Scientist: The target is a nuclear transport factor 2 family protein from Bacillales: MENITDSFHWSIIGKKSIQGKEKFVENLKQMKNSKVTELNIRNIITHGNTGSVNGTIILGNKKSYAFCDVYNFTSASKKSKIKELTSYVIEIS

The starting nanobody, numbered sequentially along its chain, is: DVQLVESGGGLVQAGGSLRLSCAASGFTFSSLAMYWGRQAPGKGREWVSGIDDDGSVKAYASSVKGRFTISRDNAKNTLYLQMNNLKPEDTALYYCVKSDTPTPRQPPAFNHGQYWGQGTQVTVSS

Folding the sequences together gives this model.
Amino acid sequence: MENITDSFHWSIIGKKSIQGKEKFVENLKQMKNSKVTELNIRNIITHGNTGSVNGTIILGNKKSYAFCDVYNFTSASKKSKIKELTSYVIEIS
Amino acid sequence: DVQLVESGGGLVQAGGSLRLSCAASGFTFSSLAMYWGRQAPGKGREWVSGIDDDGSVKAYASSVKGRFTISRDNAKNTLYLQMNNLKPEDTALYYCVKSDTPTPRQPPAFNHGQYWGQGTQVTVSS
Repeated sequence: MENITDSFHWSIIGKKSIQGKEKFVENLKQMKNSKVTELNIRNIITHGNTGSVNGTIILGNKKSYAFCDVYNFTSASKKSKIKELTSYVIEIS
Repeated sequence: DVQLVESGGGLVQAGGSLRLSCAASGFTFSSLAMYWGRQAPGKGREWVSGIDDDGSVKAYASSVKGRFTISRDNAKNTLYLQMNNLKPEDTALYYCVKSDTPTPRQPPAFNHGQYWGQGTQVTVSS
């Protein structure tokens, strides 16, 4: 994972908090195993050291979730890394 | 060395179609998600589409959904973008981007990612 800092922190609001690269990779593997069948991206906003994306995820069992992810980067440059990620995830079906 | 070489751009009339290709080398293509992005004159980079490592999950920006189709051929280390029903606002330099993860879930990191090739120009005349 070259695009995140060693001290990376991921907050999934109301659920859990994940610290460090190793835990982040473990959680990505679990998400891959959760059988996402559709990912819809609505808005992508970047300004300075901050970015955000919102959209929906649909799983194989047809449950759907709306999400909003907010990113904090180390800088605005192309070589910047993700320092922090905050996720808001709401089941809608 | 990571290399991404885009091709297939050109001049096309509105309503027309083009198929873009991205030849990848220098990394294990089949283990990573890939993205297409574009940059119109005087604008920032715009994420267009993403595809996971095996091609089973695809995502599109709302401005292109239903008109563009991303695909990949892992045996040929090649990423594709089929663009149908092209509009003047699709005019841009199109480029592919290597992800660091097997899923295309992080579009904001796209704008802060590592490598954007020189791209292939798509020009849509009205």

Colleague: All structures and binding effects here are model predictions, so experiments could show something different.

Scientist: What does Q114D do? This CDR3 glutamine only grazes the target's Glu2 and Asn3.

Colleague: Predicted affinity is lower, and the mutant has no reliable pose. A new negative charge near Glu2 may be repelled.

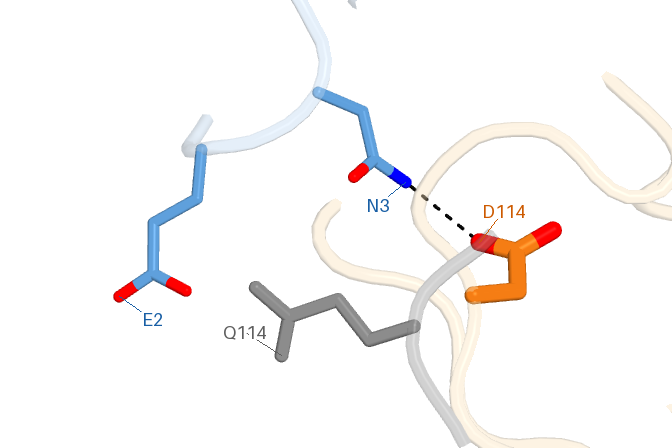
Q114D near the target's Glu2 and Asn3, with the old side chain gray, the new one orange and target residues blue. Here and below, any dashes link polar atoms that lie close in one sampled model; a bond that most other predictions lack is treated as absent in the text.

Scientist: How about V57D with T103Y? Val57 in CDR2 rests on the target's Val36, and Thr103 in CDR3 on its Lys32.

Colleague: The pair is expected to reduce affinity greatly, and the docking becomes uncertain. Charge against a hydrophobic valine or crowding by tyrosine could each be responsible.

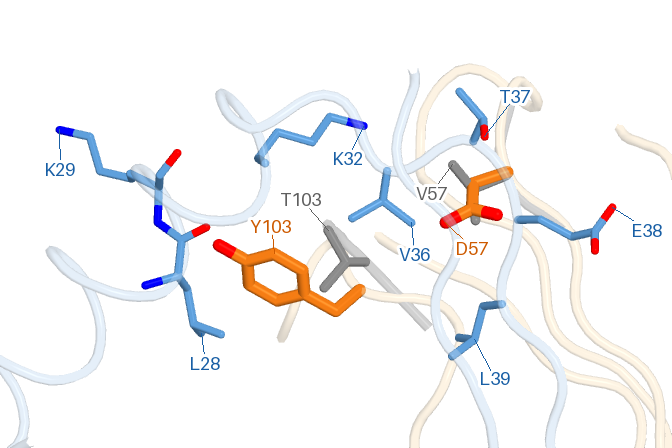
V57D and T103Y laid onto the earlier design's pose, near the target's Lys32 and Val36.

Scientist: And P107R? That CDR3 proline sits against the target's Ile41, Ile44 and Val53.

Colleague: Predicted affinity is lower, with no dependable placement. This hydrophobic patch probably offers nothing to compensate a buried charge.

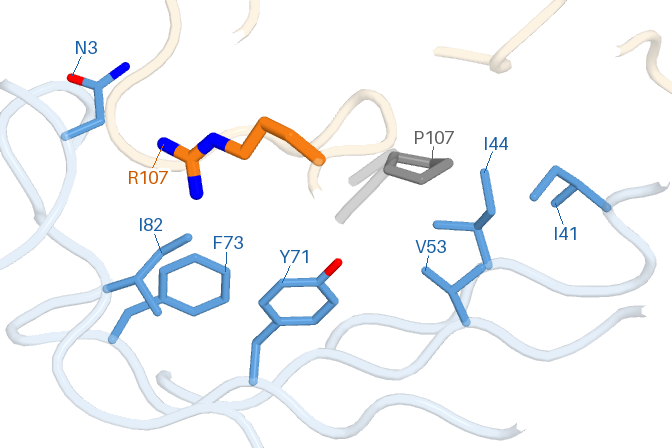
P107R beside the target's Ile41, Ile44 and Val53.

Scientist: Asp54 in CDR2 just brushes the target's Lys32. What happens with D54N?

Colleague: Predicted affinity is about the same, so the starting design stays. Asparagine keeps the faint contact, and the charge seems to matter little in this setting.

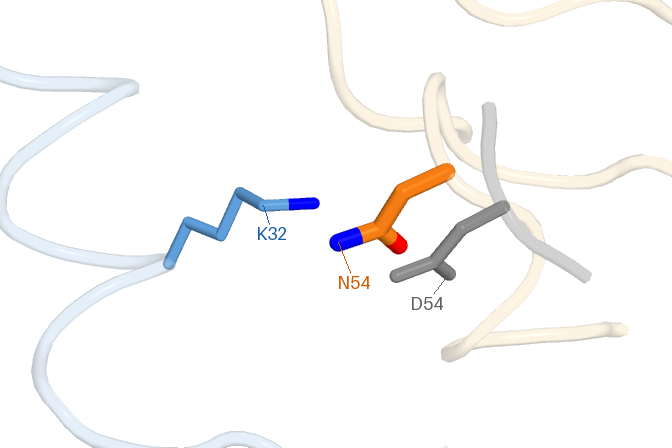
D54N near the target's Lys32.

Scientist: What about G113I? This CDR3 glycine makes only glancing contact with the target's Asn3 and Lys78.

Colleague: It is expected to reduce affinity, and no convincing pose emerges. Isoleucine branches right beside the backbone and might strain the loop, though the contacts don't establish that.

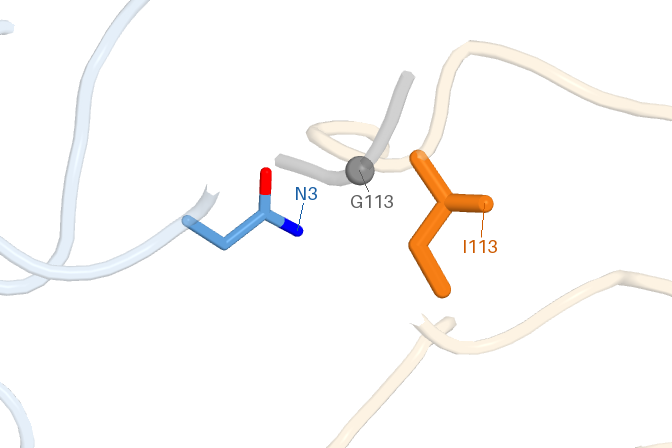
G113I near the target's Asn3.

Scientist: Next door, His112 leans on the target's Phe73. What does H112R give?

Colleague: Predicted affinity is higher, making this the best design so far. Arginine keeps the Phe73 contact and hydrogen bonds to the target's Ser80 and the backbone of its Gly48 and Ser75. Its reach and multiple hydrogen bond donors likely suit these loops, though other CDR3 contacts shift too.

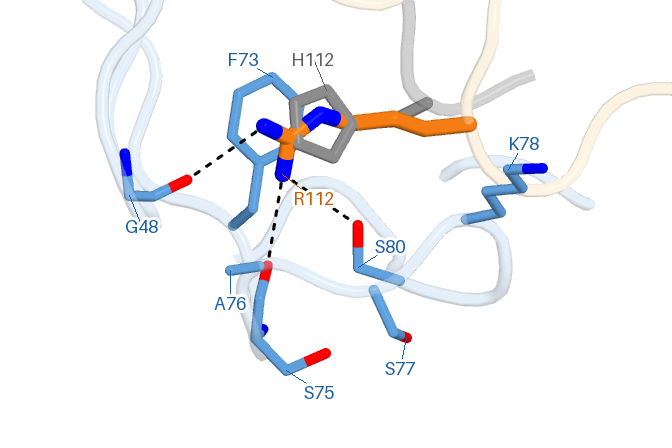
H112R among the target's Gly48, Phe73, Ser75 and Ser80.

Scientist: With Arg112 in place, what of D52G and V57F? Asp52 in CDR2 forms a salt bridge with the target's Lys32, while Val57 touches its Val36 and Thr37.

Colleague: Predicted affinity is much lower, and the pose is unresolved. The mutant removes a salt bridge and adds a bulky ring, and this result alone can't separate the two.

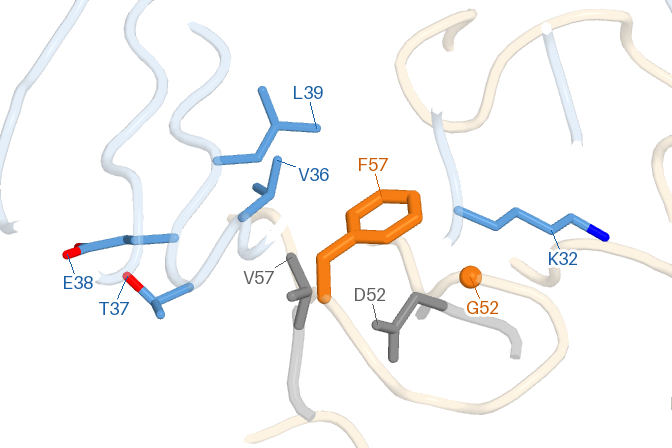
D52G and V57F near the target's Lys32, Val36 and Thr37.

Scientist: And V57L alone, replacing that same valine against Val36 and Thr37?

Colleague: That is expected to reduce affinity. Leucine touches the target's Val36 and Glu38, and the framework gains contacts, but CDR3 loses hydrogen bonds to the target's Tyr71 and Asn3. The longer side chain may nudge the whole binder aside.

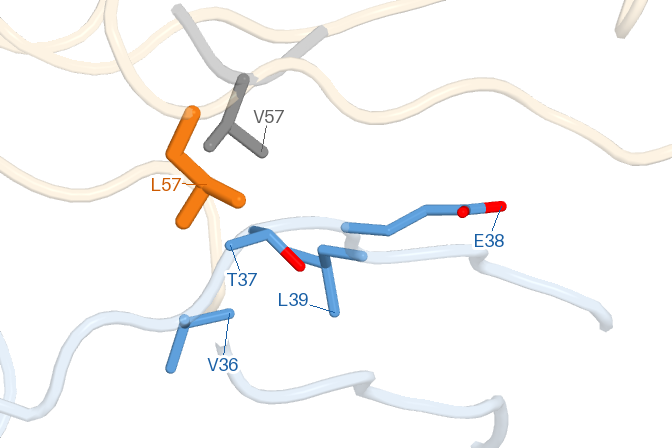
V57L beside the target's Val36, Thr37 and Glu38.

Scientist: How do S56K and Q106N fare? Ser56 in CDR2 skims the target's Thr37, and Gln106 in CDR3 hydrogen bonds to its Asn3 and lies against Tyr71.

Colleague: Predicted affinity is essentially unchanged, so neither is kept. Lys56 remains peripheral. Asn106 still meets Tyr71 but loses the bond to Asn3, which the binder's Asp100 picks up, perhaps compensating.

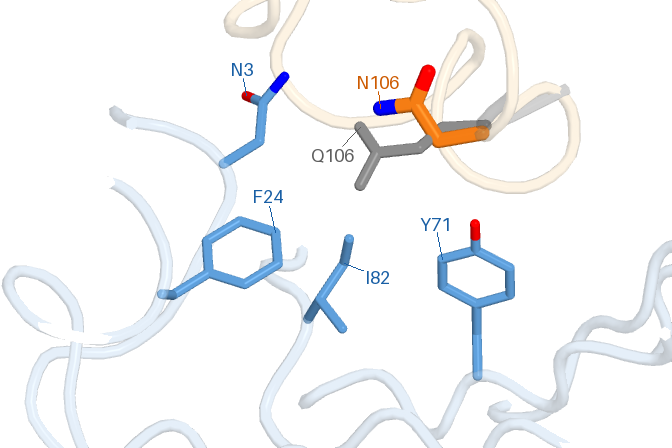
Q106N near the target's Asn3 and Tyr71.

Scientist: Asp53 in CDR2 also forms a salt bridge with the target's Lys32. What does D53Y do?

Colleague: It is expected to reduce affinity sharply, leaving no trustworthy pose. Tyrosine is bulky and uncharged, which suggests this spot needs a small acidic partner for the lysine.

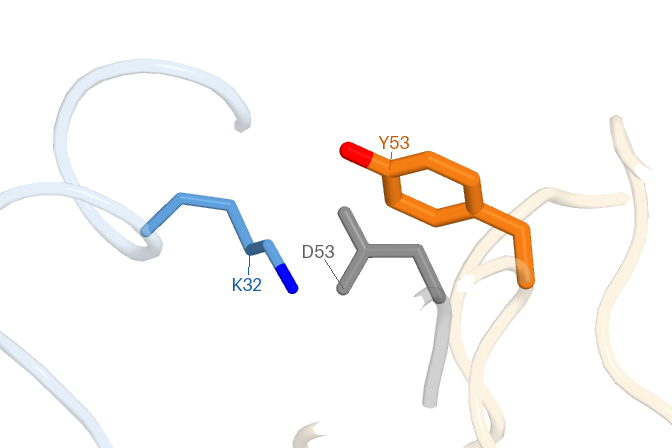
D53Y beside the target's Lys32.

Scientist: What about P107I, at the proline against the target's Ile41, Ile44 and Val53?

Colleague: Predicted affinity is much higher, and this becomes the best design so far. Ile107 nestles against Ile41 and Ile44, although the binder's Arg105 and Gln106 lose some contacts. A larger hydrophobic side chain probably fills the patch better, and removing proline may relax the loop.

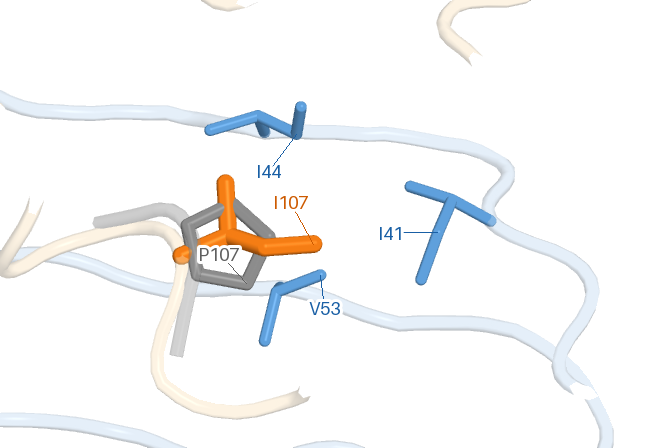
P107I against the target's Ile41, Ile44 and Val53.

Scientist: On that design, what about D52G with G113L? Asp52 still pairs with the target's Lys32, and Gly113 grazes its Lys78.

Colleague: Together they are expected to enhance affinity, and both carry forward. Neither new residue steadily touches the target. The binder's Lys58 gains backbone hydrogen bonds with the target's Thr37 and Leu39, while its Lys65 and Asp100 lose bonds. A shift toward strand pairing may explain the gain, but neither edit can take the credit alone. The Asp52 salt bridge appears dispensable here.

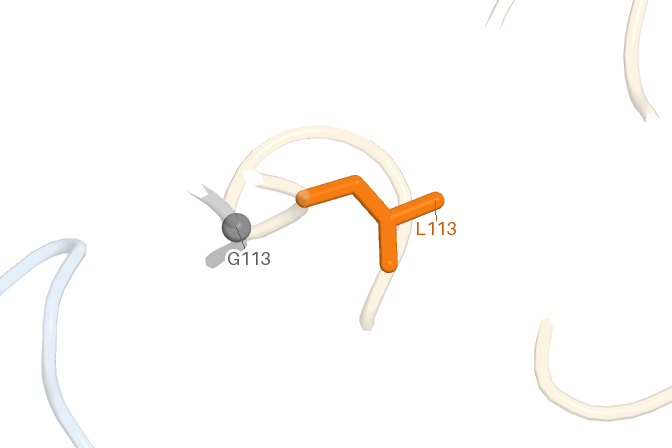
G113L, with no target residue close enough to be drawn.

Scientist: And I107N? The isoleucine lies against the target's Ile41 and Ile44.

Colleague: Predicted affinity is far lower. Asparagine keeps only the Ile44 contact. It is similar in size but polar, so, together with the arginine result, this points to a need for hydrophobicity.

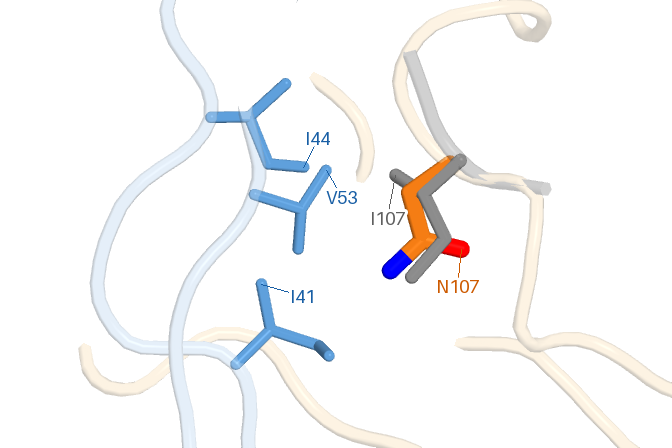
I107N beside the target's Ile41, Ile44 and Val53.

Scientist: What happens with R105Y and R112H? Arg105 touches the target's Leu39, forms a salt bridge with Asp69 and bonds to Tyr71 through its backbone. Arg112 lies against the target's Phe73 and Lys78 and hydrogen bonds to Ser75, Ser77 and Ser80.

Colleague: This mutant is expected to reduce affinity substantially. Tyr105 touches Met31 and Leu39 and keeps the backbone bond, but loses the salt bridge. His112 retains only Lys78. Losing arginine at 112 likely contributes, given the earlier comparison, while the cost at 105 isn't isolated.

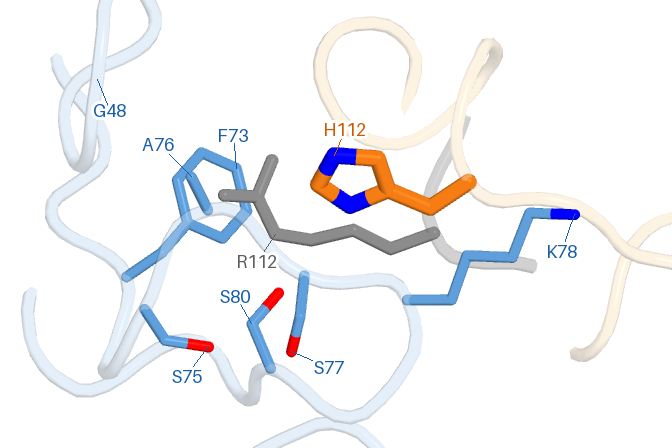
R112H among the target's Phe73, Ser75, Ser77, Lys78 and Ser80.

Scientist: How about D54K, where the aspartate brushes the target's Lys32?

Colleague: Predicted affinity is lower. Lys54 hardly touches Lys32 either, but the binder's Lys58 loses its backbone bonds to the target's strand. Giving up a favorable charge near the lysine may unsettle CDR2.

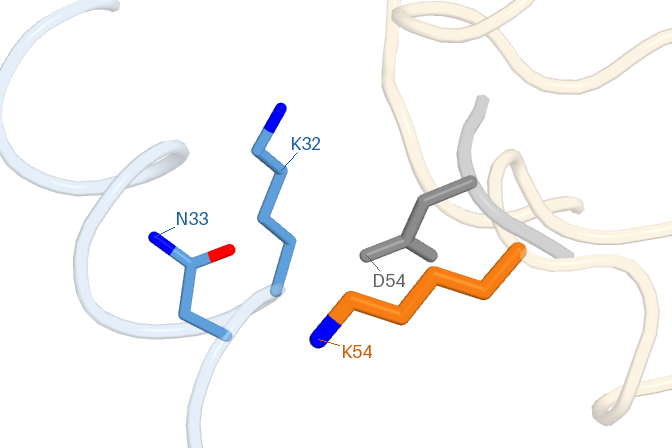
D54K near the target's Lys32 and Asn33.

Scientist: What about V57T with P108G? Val57 rests on the target's Val36, and Pro108 in CDR3 on its Gly51, Ser52, Val53 and Tyr71.

Colleague: The combination is expected to enhance affinity, so it is now the best design so far. Thr57 keeps valine's shape and contact while adding a hydrogen bond to the backbone of Val36. Gly108 gives up proline's packing but makes a backbone bond to Tyr71, and the binder's Ile107 reaches the target's Val53. Either edit, or both, could be responsible.

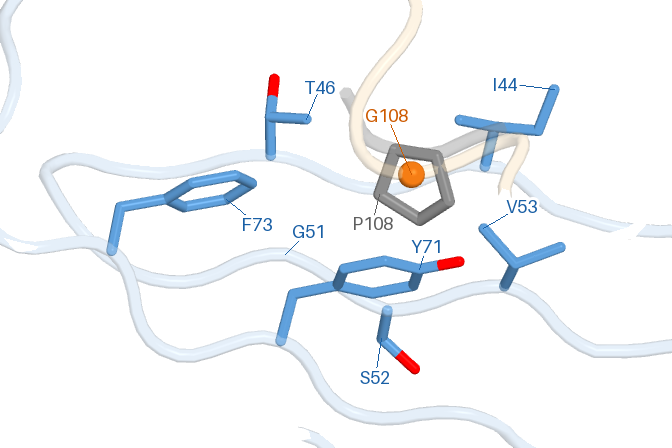
P108G near the target's Gly51, Ser52, Val53 and Tyr71.

Scientist: What does D54N do in this design? Asp54 still only grazes the target's Lys32.

Colleague: This time predicted affinity is lower. Asn54 has no steady contact, and the binder's Lys58 and Tyr60 lose backbone bonds to the target's Thr37 and Leu39. The same edit was neutral earlier, so the charge may matter more with Asp52 gone, although other residues have changed too.

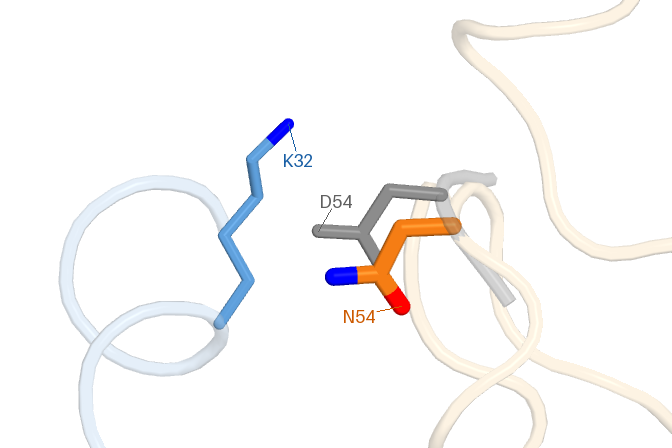
D54N near the target's Lys32.

Scientist: And G108F with A109T? Gly108 has its backbone bond to the target's Tyr71, and Ala109 touches its Ile82.

Colleague: Predicted affinity is about level, so neither is adopted. Phe108 lies among the target's Phe8, Phe24, Tyr71, Ile82 and Leu85, and Thr109 touches Asn3 and Ile82. The added packing may be offset by lost bonds, including the one at 108.

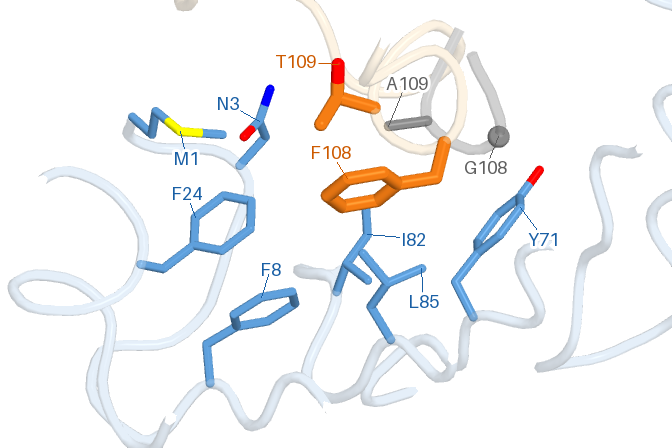
G108F and A109T near the target's Asn3, Phe8, Phe24, Tyr71, Ile82 and Leu85.

Scientist: Which design is best overall?

Colleague: The one carrying D52G, V57T, P107I, P108G, H112R and G113L. Its predicted affinity is much higher than at the start, and its interface is modelled with confidence. The sequence is: DVQLVESGGGLVQAGGSLRLSCAASGFTFSSLAMYWGRQAPGKGREWVSGIGDDGSTKAYASSVKGRFTISRDNAKNTLYLQMNNLKPEDTALYYCVKSDTPTPRQIGAFNRLQYWGQGTQVTVSS

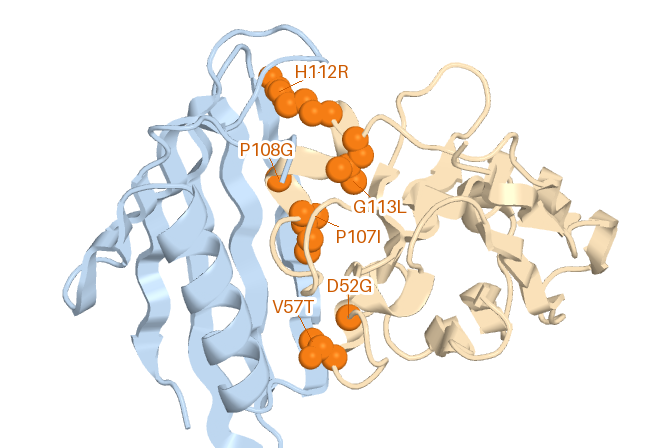
The final complex, with the target pale blue, the binder pale orange and side chains that differ from the start as orange spheres.

Scientist: So what does this target want from a binder?

Colleague: The predictions favor a hydrophobic residue at binder position 107, such as isoleucine, against the target's Ile41, Ile44 and Val53, with the framework's Trp47 covering the same patch. They favor arginine at 112 for the target's Phe73 and nearby loops, and aspartate at 53 for its Lys32, supported by Asp54. The binder's Arg105 pairs with the target's Asp69, and its Lys58, Tyr60 and Ser62 make backbone bonds along the strand from Thr37 to Ile41, though none is changed alone. Position 57 seems to suit a compact branched residue, valine or threonine, while 108 is more permissive.

They disfavor polar or charged residues at 107, longer side chains at 57, tyrosine at 53, losing the acid at 54 in the later designs, and aspartate at 114 near the target's Glu2.